The target is a SnoaL-like protein from Geodermatophilus, possibly a single domain of it: MTVSEQHDPVAAYGAAWLATDEQDRRALLARAWAPDGVYCDPLDLVTGREALAAHIAATQASLAGGRVEVTGEPTRHHDSALFHWRITDASGATVLTGLDVVQFDDAGRIRRLTGFFDDAPAAS

The starting design is a 90-residue minibinder: SDEEIRREIRRLIRELREKFSDMPGVLERAVELIRRLFSLHAQEALLRKMLTMGEEEFRELAEELERAARGSPRERLRISINIVKKYLGV

Computed backbone of the complex, before any changes:
């Protein structure tokens, strides 16, 4: 993935969720994420690039071969964007979906992400 | 490689069977759940950590694994992530 423009931090963020190499993930977050950026979803709240990298790694460890992927195109205006995501298991079946709302800093990096999960289908 | 990790996992399970020989049902269930819930690398790391656990800590992990397995997809993910952070130091 090539990140050559300031308005593409969402692509770099999504790539960080797909990266398996710690140095690659760290480099992607340095492009996408403010140094003191806050990640907040229903499961956790973490601050800074190092804490986010650790959270991504712990999430990847807990997916048993699944993936977290940004889906579709982000909707953007001013210093905000909204994008959807999907978590799939190793077979490719969808486990969870949701959306994130992000706010950028003056350098164009994400300084705050607030995530929301869609409701699950009926229980088994 | 994946095959090297799988060999190490098999070795760790053999050692754990000796260590927890008085709790074989709990151990076999925990191993089953770990295989179901975690990536291959995390399975190895958790099993290796289990070799350092006493009986009480192991029973606590086993209960956490059961709670994850019973949960909705959201709860399973929440609990599984917390297991990784708690036992693997992230």
């Amino acid at each position: 993935m090539t990140v050559s423009e300031q308005h593409d931090p969402v692509a770099a963020y999504g790539a960080a969720w797909l990266a398996t190499d710690e140095q690659d993930r760290r480099a992607l977050l340095a492009r996408a994420w403010a140094p003191d950026g806050v990640y907040c979803d229903p499961l956790d709240l973490v601050t800074g690039r190092e804490a986010l990298a650790a959270h991504i790694a712990a999430t990847q460890a807990s997916l048993a071969g699944g993936r977290v992927e940004v889906t579709g195109e982000p909707t953007r205006h001013h210093d905000s964007a909204l994008f959807h995501w999907r978590i799939t298991d190793a077979s490719g079946a969808t486990v969870l979906t949701g959306l994130d709302v992000v706010q950028f800093d003056d350098a164009g990096r994400i300084r705050r992400l607030t995530g929301f999960f869609d409701d699950a289908p009926a229980a088994s | 490689s994946d095959e090297e990790i799988r060999r190490e996992i098999r070795r760790l399970i053999r050692e754990l069977r000796e260590k927890f020989s008085d709790m074989p049902g709990v151990l076999e269930r925990a191993v089953e759940l770990i295989r179901r819930l975690f990536s291959l690398h995390a399975q190895e790391a958790l099993l290796r950590k289990m070799l350092t656990m006493g009986e009480e800590e192991f029973r606590e992990l086993a209960e956490e694994l059961e709670r994850a397995a019973r949960g909705s997809p959201r709860e399973r993910l929440r609990i599984s992530i917390n297991i990784v952070k708690k036992y693997l130091g992230v």

The site on the target combines a helical stretch from His55 to Ser62, a patch around Leu43 and Asp44, and strand residues including Leu96 and Phe117. The binder meets it mainly with its fifth helix, from Pro73 to Lys85, and with Phe38, Ser39 and Ala42. All structures and outcomes here are model predictions, so experiments might show something different. Each design is compared with the parent, meaning the best design so far.

With A42L, the binder is predicted to be much looser than the parent. Ala42, in the binder's third helix, rests against the target's Ala61, whereas the leucine design has no reliable bound pose. Two alanines let backbones approach closely, so leucine may simply be too large.

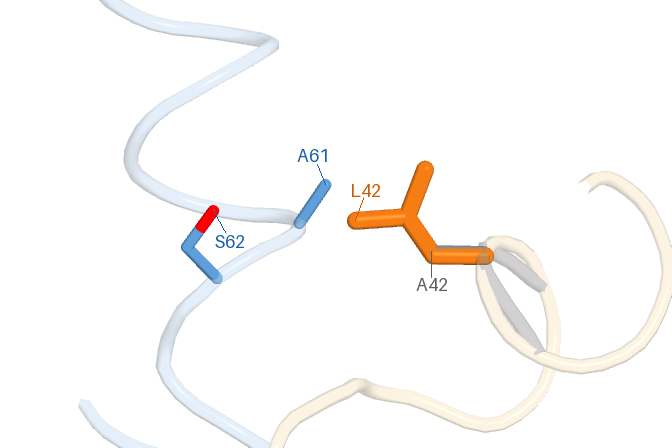
Close-up of A42L on the parent's pose, with the old side chain gray, the new one orange and the target's Ala61 and Ser62 blue. Throughout, dashed lines are the polar contacts of just the one model drawn; only those that persist from model to model count as bonds in the text.

As a variant of the parent, the design with A62L and V90M is predicted to be a far stronger binder. Binder position 62, in the fourth helix, makes no consistent target contact as either residue. At the binder's tail, Val90 grazes the target's Ala54 and Ala58, and Met90 grazes only Ala54. These contacts do not explain the gain, and neither replacement can be credited alone. Both are carried forward in the new parent.

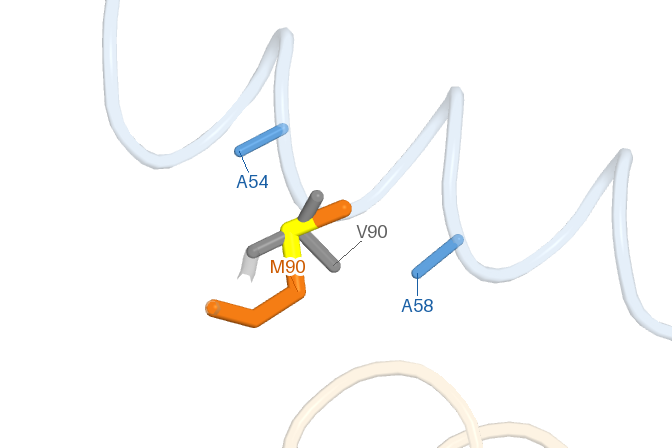
Close-up of V90M with the target's Ala54 and Ala58.

Applying L37P and V84L yields a much looser binder in the prediction. Leu37, in the binder's second helix, brushes the target from Ala61 to Ala64, while Val84 lies against the target's Ala58 and Ala61. The new design cannot be placed with confidence. Proline may disturb the helix, or leucine may crowd the target's alanines.

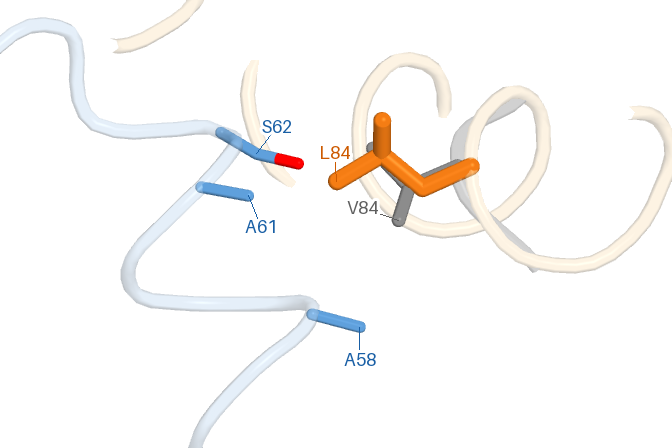
Close-up of V84L on the parent's pose, with the target's Ala58, Ala61 and Ser62.

Taken together, S80D and V84Q appear to strongly disfavor predicted binding. The parent's Ser80 forms a backbone hydrogen bond with the target's Ser62, and no dependable pose remains after the replacements. Aspartate brings a charge that is costly to bury, and glutamine puts a polar group against two target alanines. Either could be responsible.

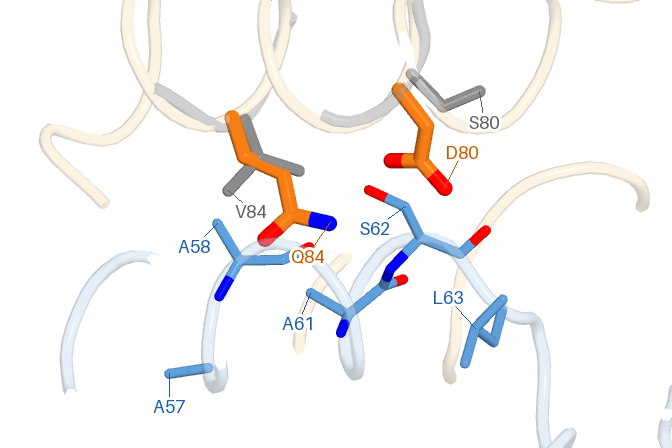
Close-up of S80D and V84Q on the parent's pose, with the target's Ala57, Ala58, Ala61, Ser62 and Leu63.

With R74M and L77E, modelled binding is much weaker than the parent's. The binder's Arg74 lies against the target's Phe117, and its Leu77 against the target's Leu43; the variant's placement is uncertain. Methionine lacks arginine's flat, charged end, which can suit an aromatic ring, and glutamate is a poor partner for leucine. Their effects cannot be separated here.

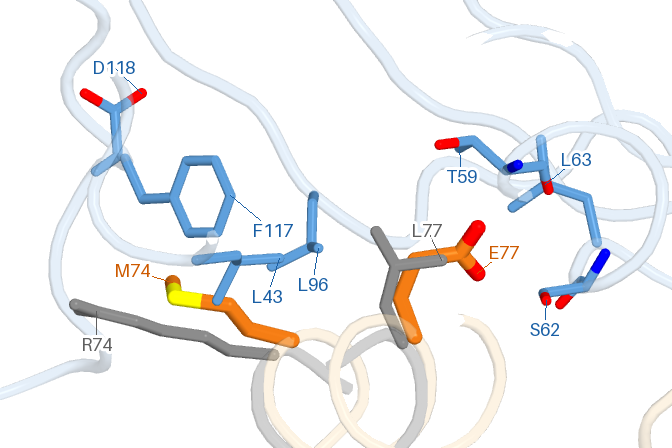
Close-up of R74M and L77E on the parent's pose, with target residues including Leu43, Leu96 and Phe117.

The variant carrying R36Q and L37Q is predicted to be a far weaker binder. Binder position 36 skims the target's Ala64 before and after, and Gln37 keeps Leu37's light contacts except the one with Ala61. Farther away, the binder's Pro73 loses the target's Leu96. Such modest changes hardly explain so large a drop, though the original residues may help support the binder's fold.

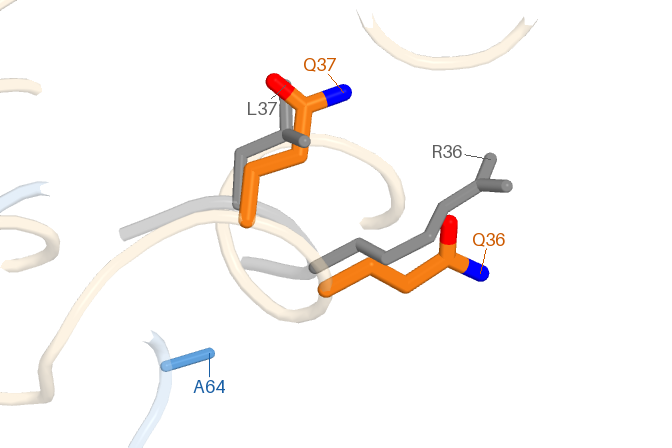
Close-up of R36Q and L37Q with the target's Ala64.

P73I and R74N, applied to the parent, yield a much looser binder in the model. The binder's Pro73 sits against the target's Val95 and Leu96, and its neighbor Arg74 against Phe117. Without them, no convincing pose emerges. Isoleucine is bulkier than proline and asparagine has less reach than arginine, so either might spoil the fit.

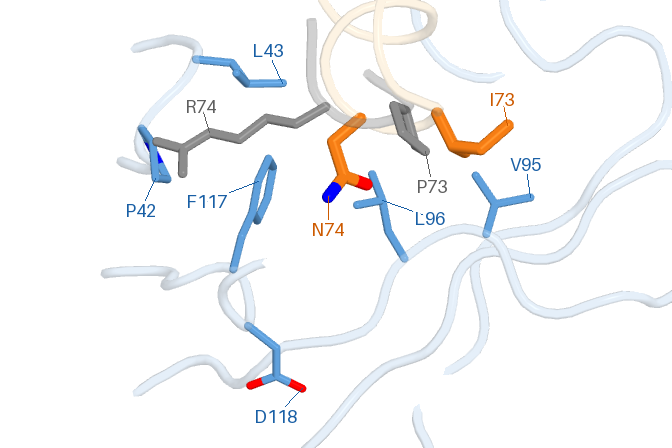
Close-up of P73I and R74N on the parent's pose, with target residues including Val95, Leu96 and Phe117.

Taken on its own, P73R appears to strongly disfavor binding in the prediction. Proline's contacts with the target's Val95 and Leu96 give way to an uncertain pose, and this time position 73 alone is responsible. Proline suits the start of a helix and offers a compact nonpolar surface, and a long, charged arginine probably serves neither role as well.

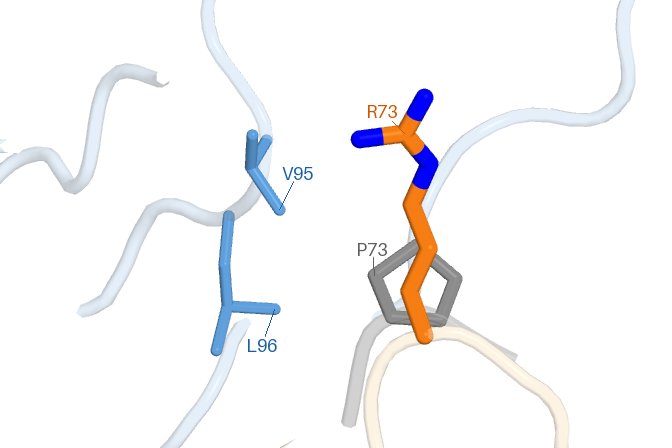
Close-up of P73R with the target's Val95 and Leu96.

With L77Y and S80T, the binder is expected to be much looser than the parent. The parent holds the target's Leu43 through Leu77 and its Ser62 through Ser80, but this design finds no reliable arrangement. Both replacements add bulk, one helical turn apart, and the surface may lack room for it.

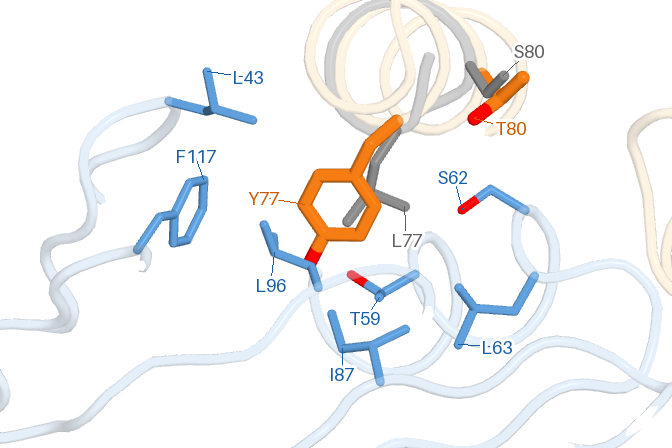
Close-up of L77Y and S80T with target residues including Leu43, Ser62 and Leu63.

As a variant of the parent, L77Q is predicted to be a far weaker binder. Leucine rests on the target's Leu43, while glutamine leaves the pose in doubt. The two side chains are broadly similar in size, which suggests that this position needs a nonpolar surface.

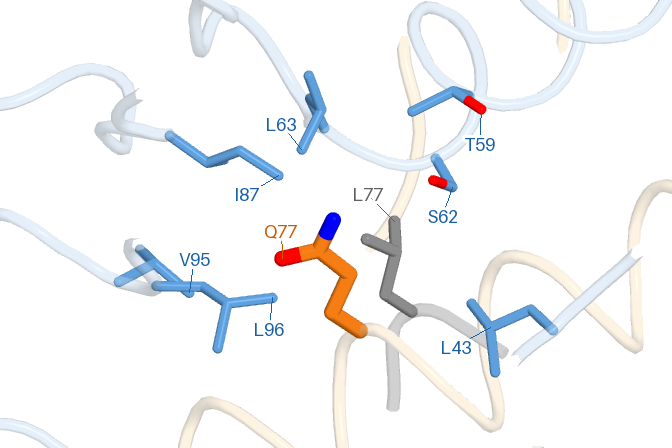
Close-up of L77Q with target residues including Leu43, Thr59 and Leu63.

Applying P73Y and L77F yields a binder modelled as much looser. Aromatic rings replace the side chains that meet the target's Val95, Leu96 and Leu43, and no trustworthy pose results. Phenylalanine keeps position 77 nonpolar, so shape may matter as well, although Tyr73 could account for the whole loss.

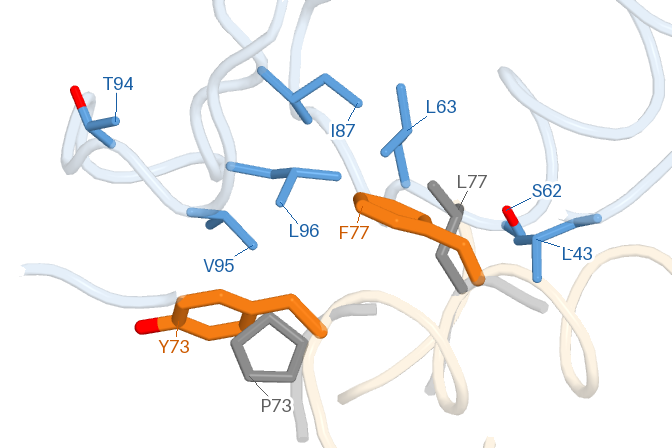
Close-up of P73Y and L77F with target residues including Leu43, Val95 and Leu96.

On its own, S80T appears to disfavor predicted binding, clearly but more moderately. Threonine keeps the backbone hydrogen bond to the target's Ser62 and adds another hydrogen bond and packing there. However, the binder's Phe38 loses Ser62 and its Pro73 loses the target's Leu96. The extra methyl group may nudge the binder out of position, so that a local gain costs contacts elsewhere. The milder outcome also suggests that L77Y contributes to the larger loss when the two are paired.

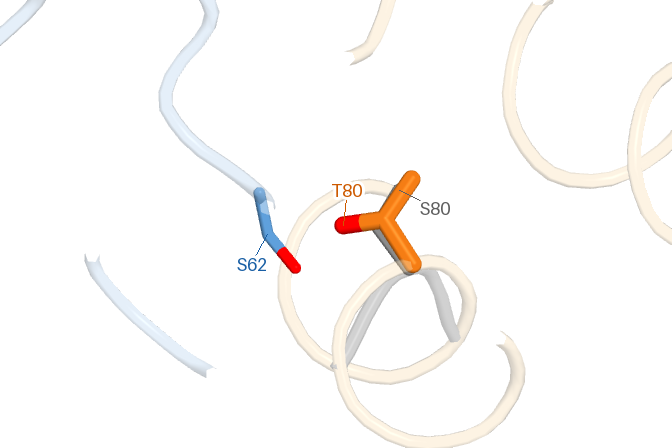
Close-up of S80T with the target's Ser62.

With A42M and R74D, computed binding is much weaker than the parent's. The binder's Ala42 and Arg74 touch the target's Ala61 and Phe117, but the variant has no well-defined pose. Methionine may crowd position 42, as leucine seems to, and aspartate puts a negative charge near the target's Asp118. Either could suffice.

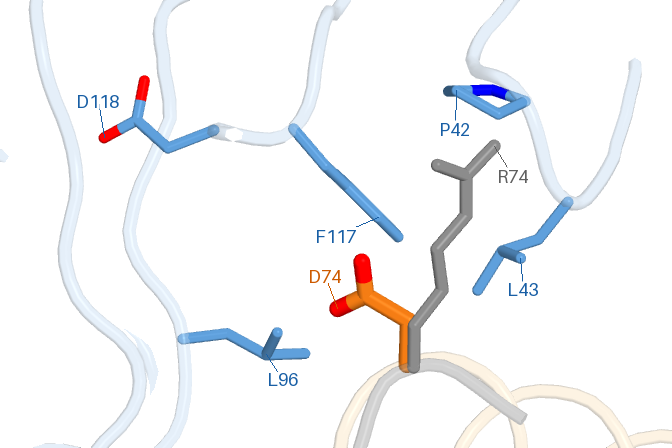
Close-up of A42M and R74D on the parent's pose, with target residues including Leu43, Phe117 and Asp118.

The I81V variant is predicted to be a far weaker binder than the parent. Ile81, in the binder's fifth helix, lies against the target's His55, Ala58 and Thr59 and makes a backbone hydrogen bond with Ser62. Valine, one carbon smaller, keeps only Thr59 and that bond. It seems to give up packing with nothing in return.

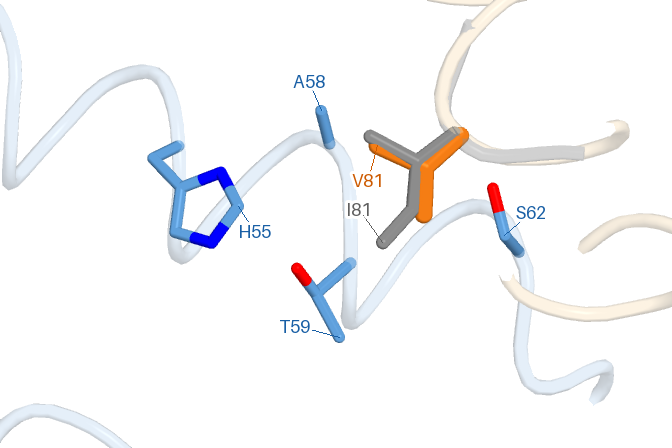
Close-up of I81V with the target's His55, Ala58, Thr59 and Ser62.

I81K, applied to the parent, yields a binder predicted to be tighter. Like valine, lysine gives up the target's His55 and Ala58 and keeps Thr59 and the bond to Ser62, but it also forms a salt bridge with Asp44. That charge pairing plausibly outweighs the lost packing. Elsewhere, the binder's Arg74 gains the target's Asp119 and its Met90 gains Ala61, while Pro73 loses Leu96, Val84 loses Ala61 and Ser80 loses its backbone hydrogen bond. The benefit may therefore involve a wider adjustment. I81K is carried forward in the new parent.

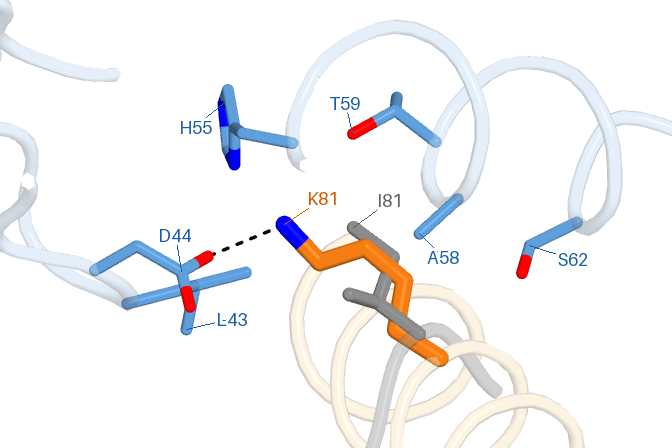
Close-up of I81K with the target's Leu43, Asp44, His55, Ala58, Thr59 and Ser62.

Taken alone, A42V appears to strongly disfavor modelled binding. Valine still touches the target's Ala61, and the binder's Pro73 regains Leu96, but Met90 comes away from the target's Ala57, Ala58 and Ala61. Even this small enlargement may tilt the binder off the target helix, consistent with the leucine and methionine designs.

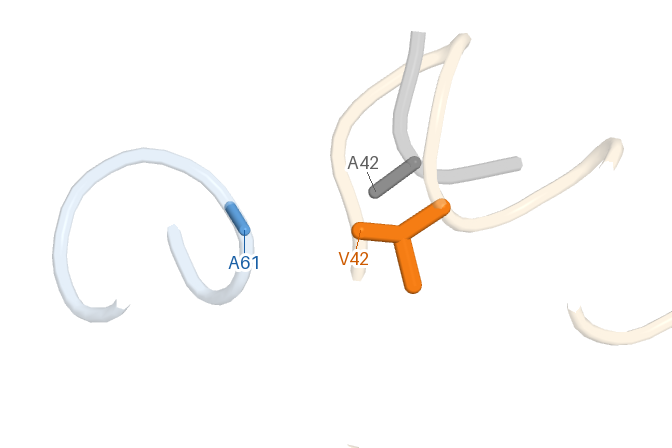
Close-up of A42V with the target's Ala61.

The best design overall carries A62L, V90M and I81K, has a confidently modelled interface, and is predicted to bind far better than the starting design: SDEEIRREIRRLIRELREKFSDMPGVLERAVELIRRLFSLHAQEALLRKMLTMGEEEFRELLEELERAARGSPRERLRISKNIVKKYLGM

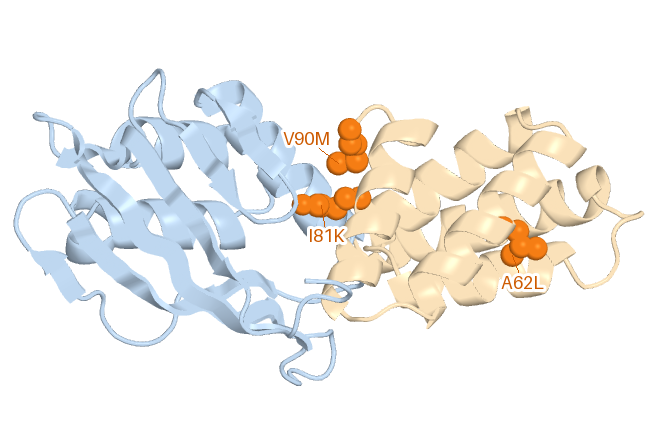
The whole final complex, with the target pale blue, the binder pale orange and the side chains that differ from the start as orange spheres.

Against this target's alanine-rich helix, the predictions favor a close fit. The binder's Ala42 and Ser80 are best left small, facing the target's Ala61 and Ser62, and Ser39 adds a backbone hydrogen bond to Ala61. The binder's nonpolar Val84 and Met90 cover more of that helix, though neither is tested alone, and Met90 arrives together with Leu62.

Over the rest of the site, the predictions favor compact nonpolar side chains flanked by long, positive ones. The binder's Pro73 meets the target's Val95, and its Leu77 and Arg78 meet Leu43. Lys81 pairs with the target's Asp44, while Arg74 lies across Pro42, Leu43 and Phe117 and pairs with Asp119. The changes to avoid are extra bulk at binder positions 42 and 80, arginine at 73, a polar residue at 77 and valine at 81. Aromatic rings at 73 and 77, and replacements at 36, 37, 74 and 84, also fare poorly in the predictions, but that evidence comes only from paired changes.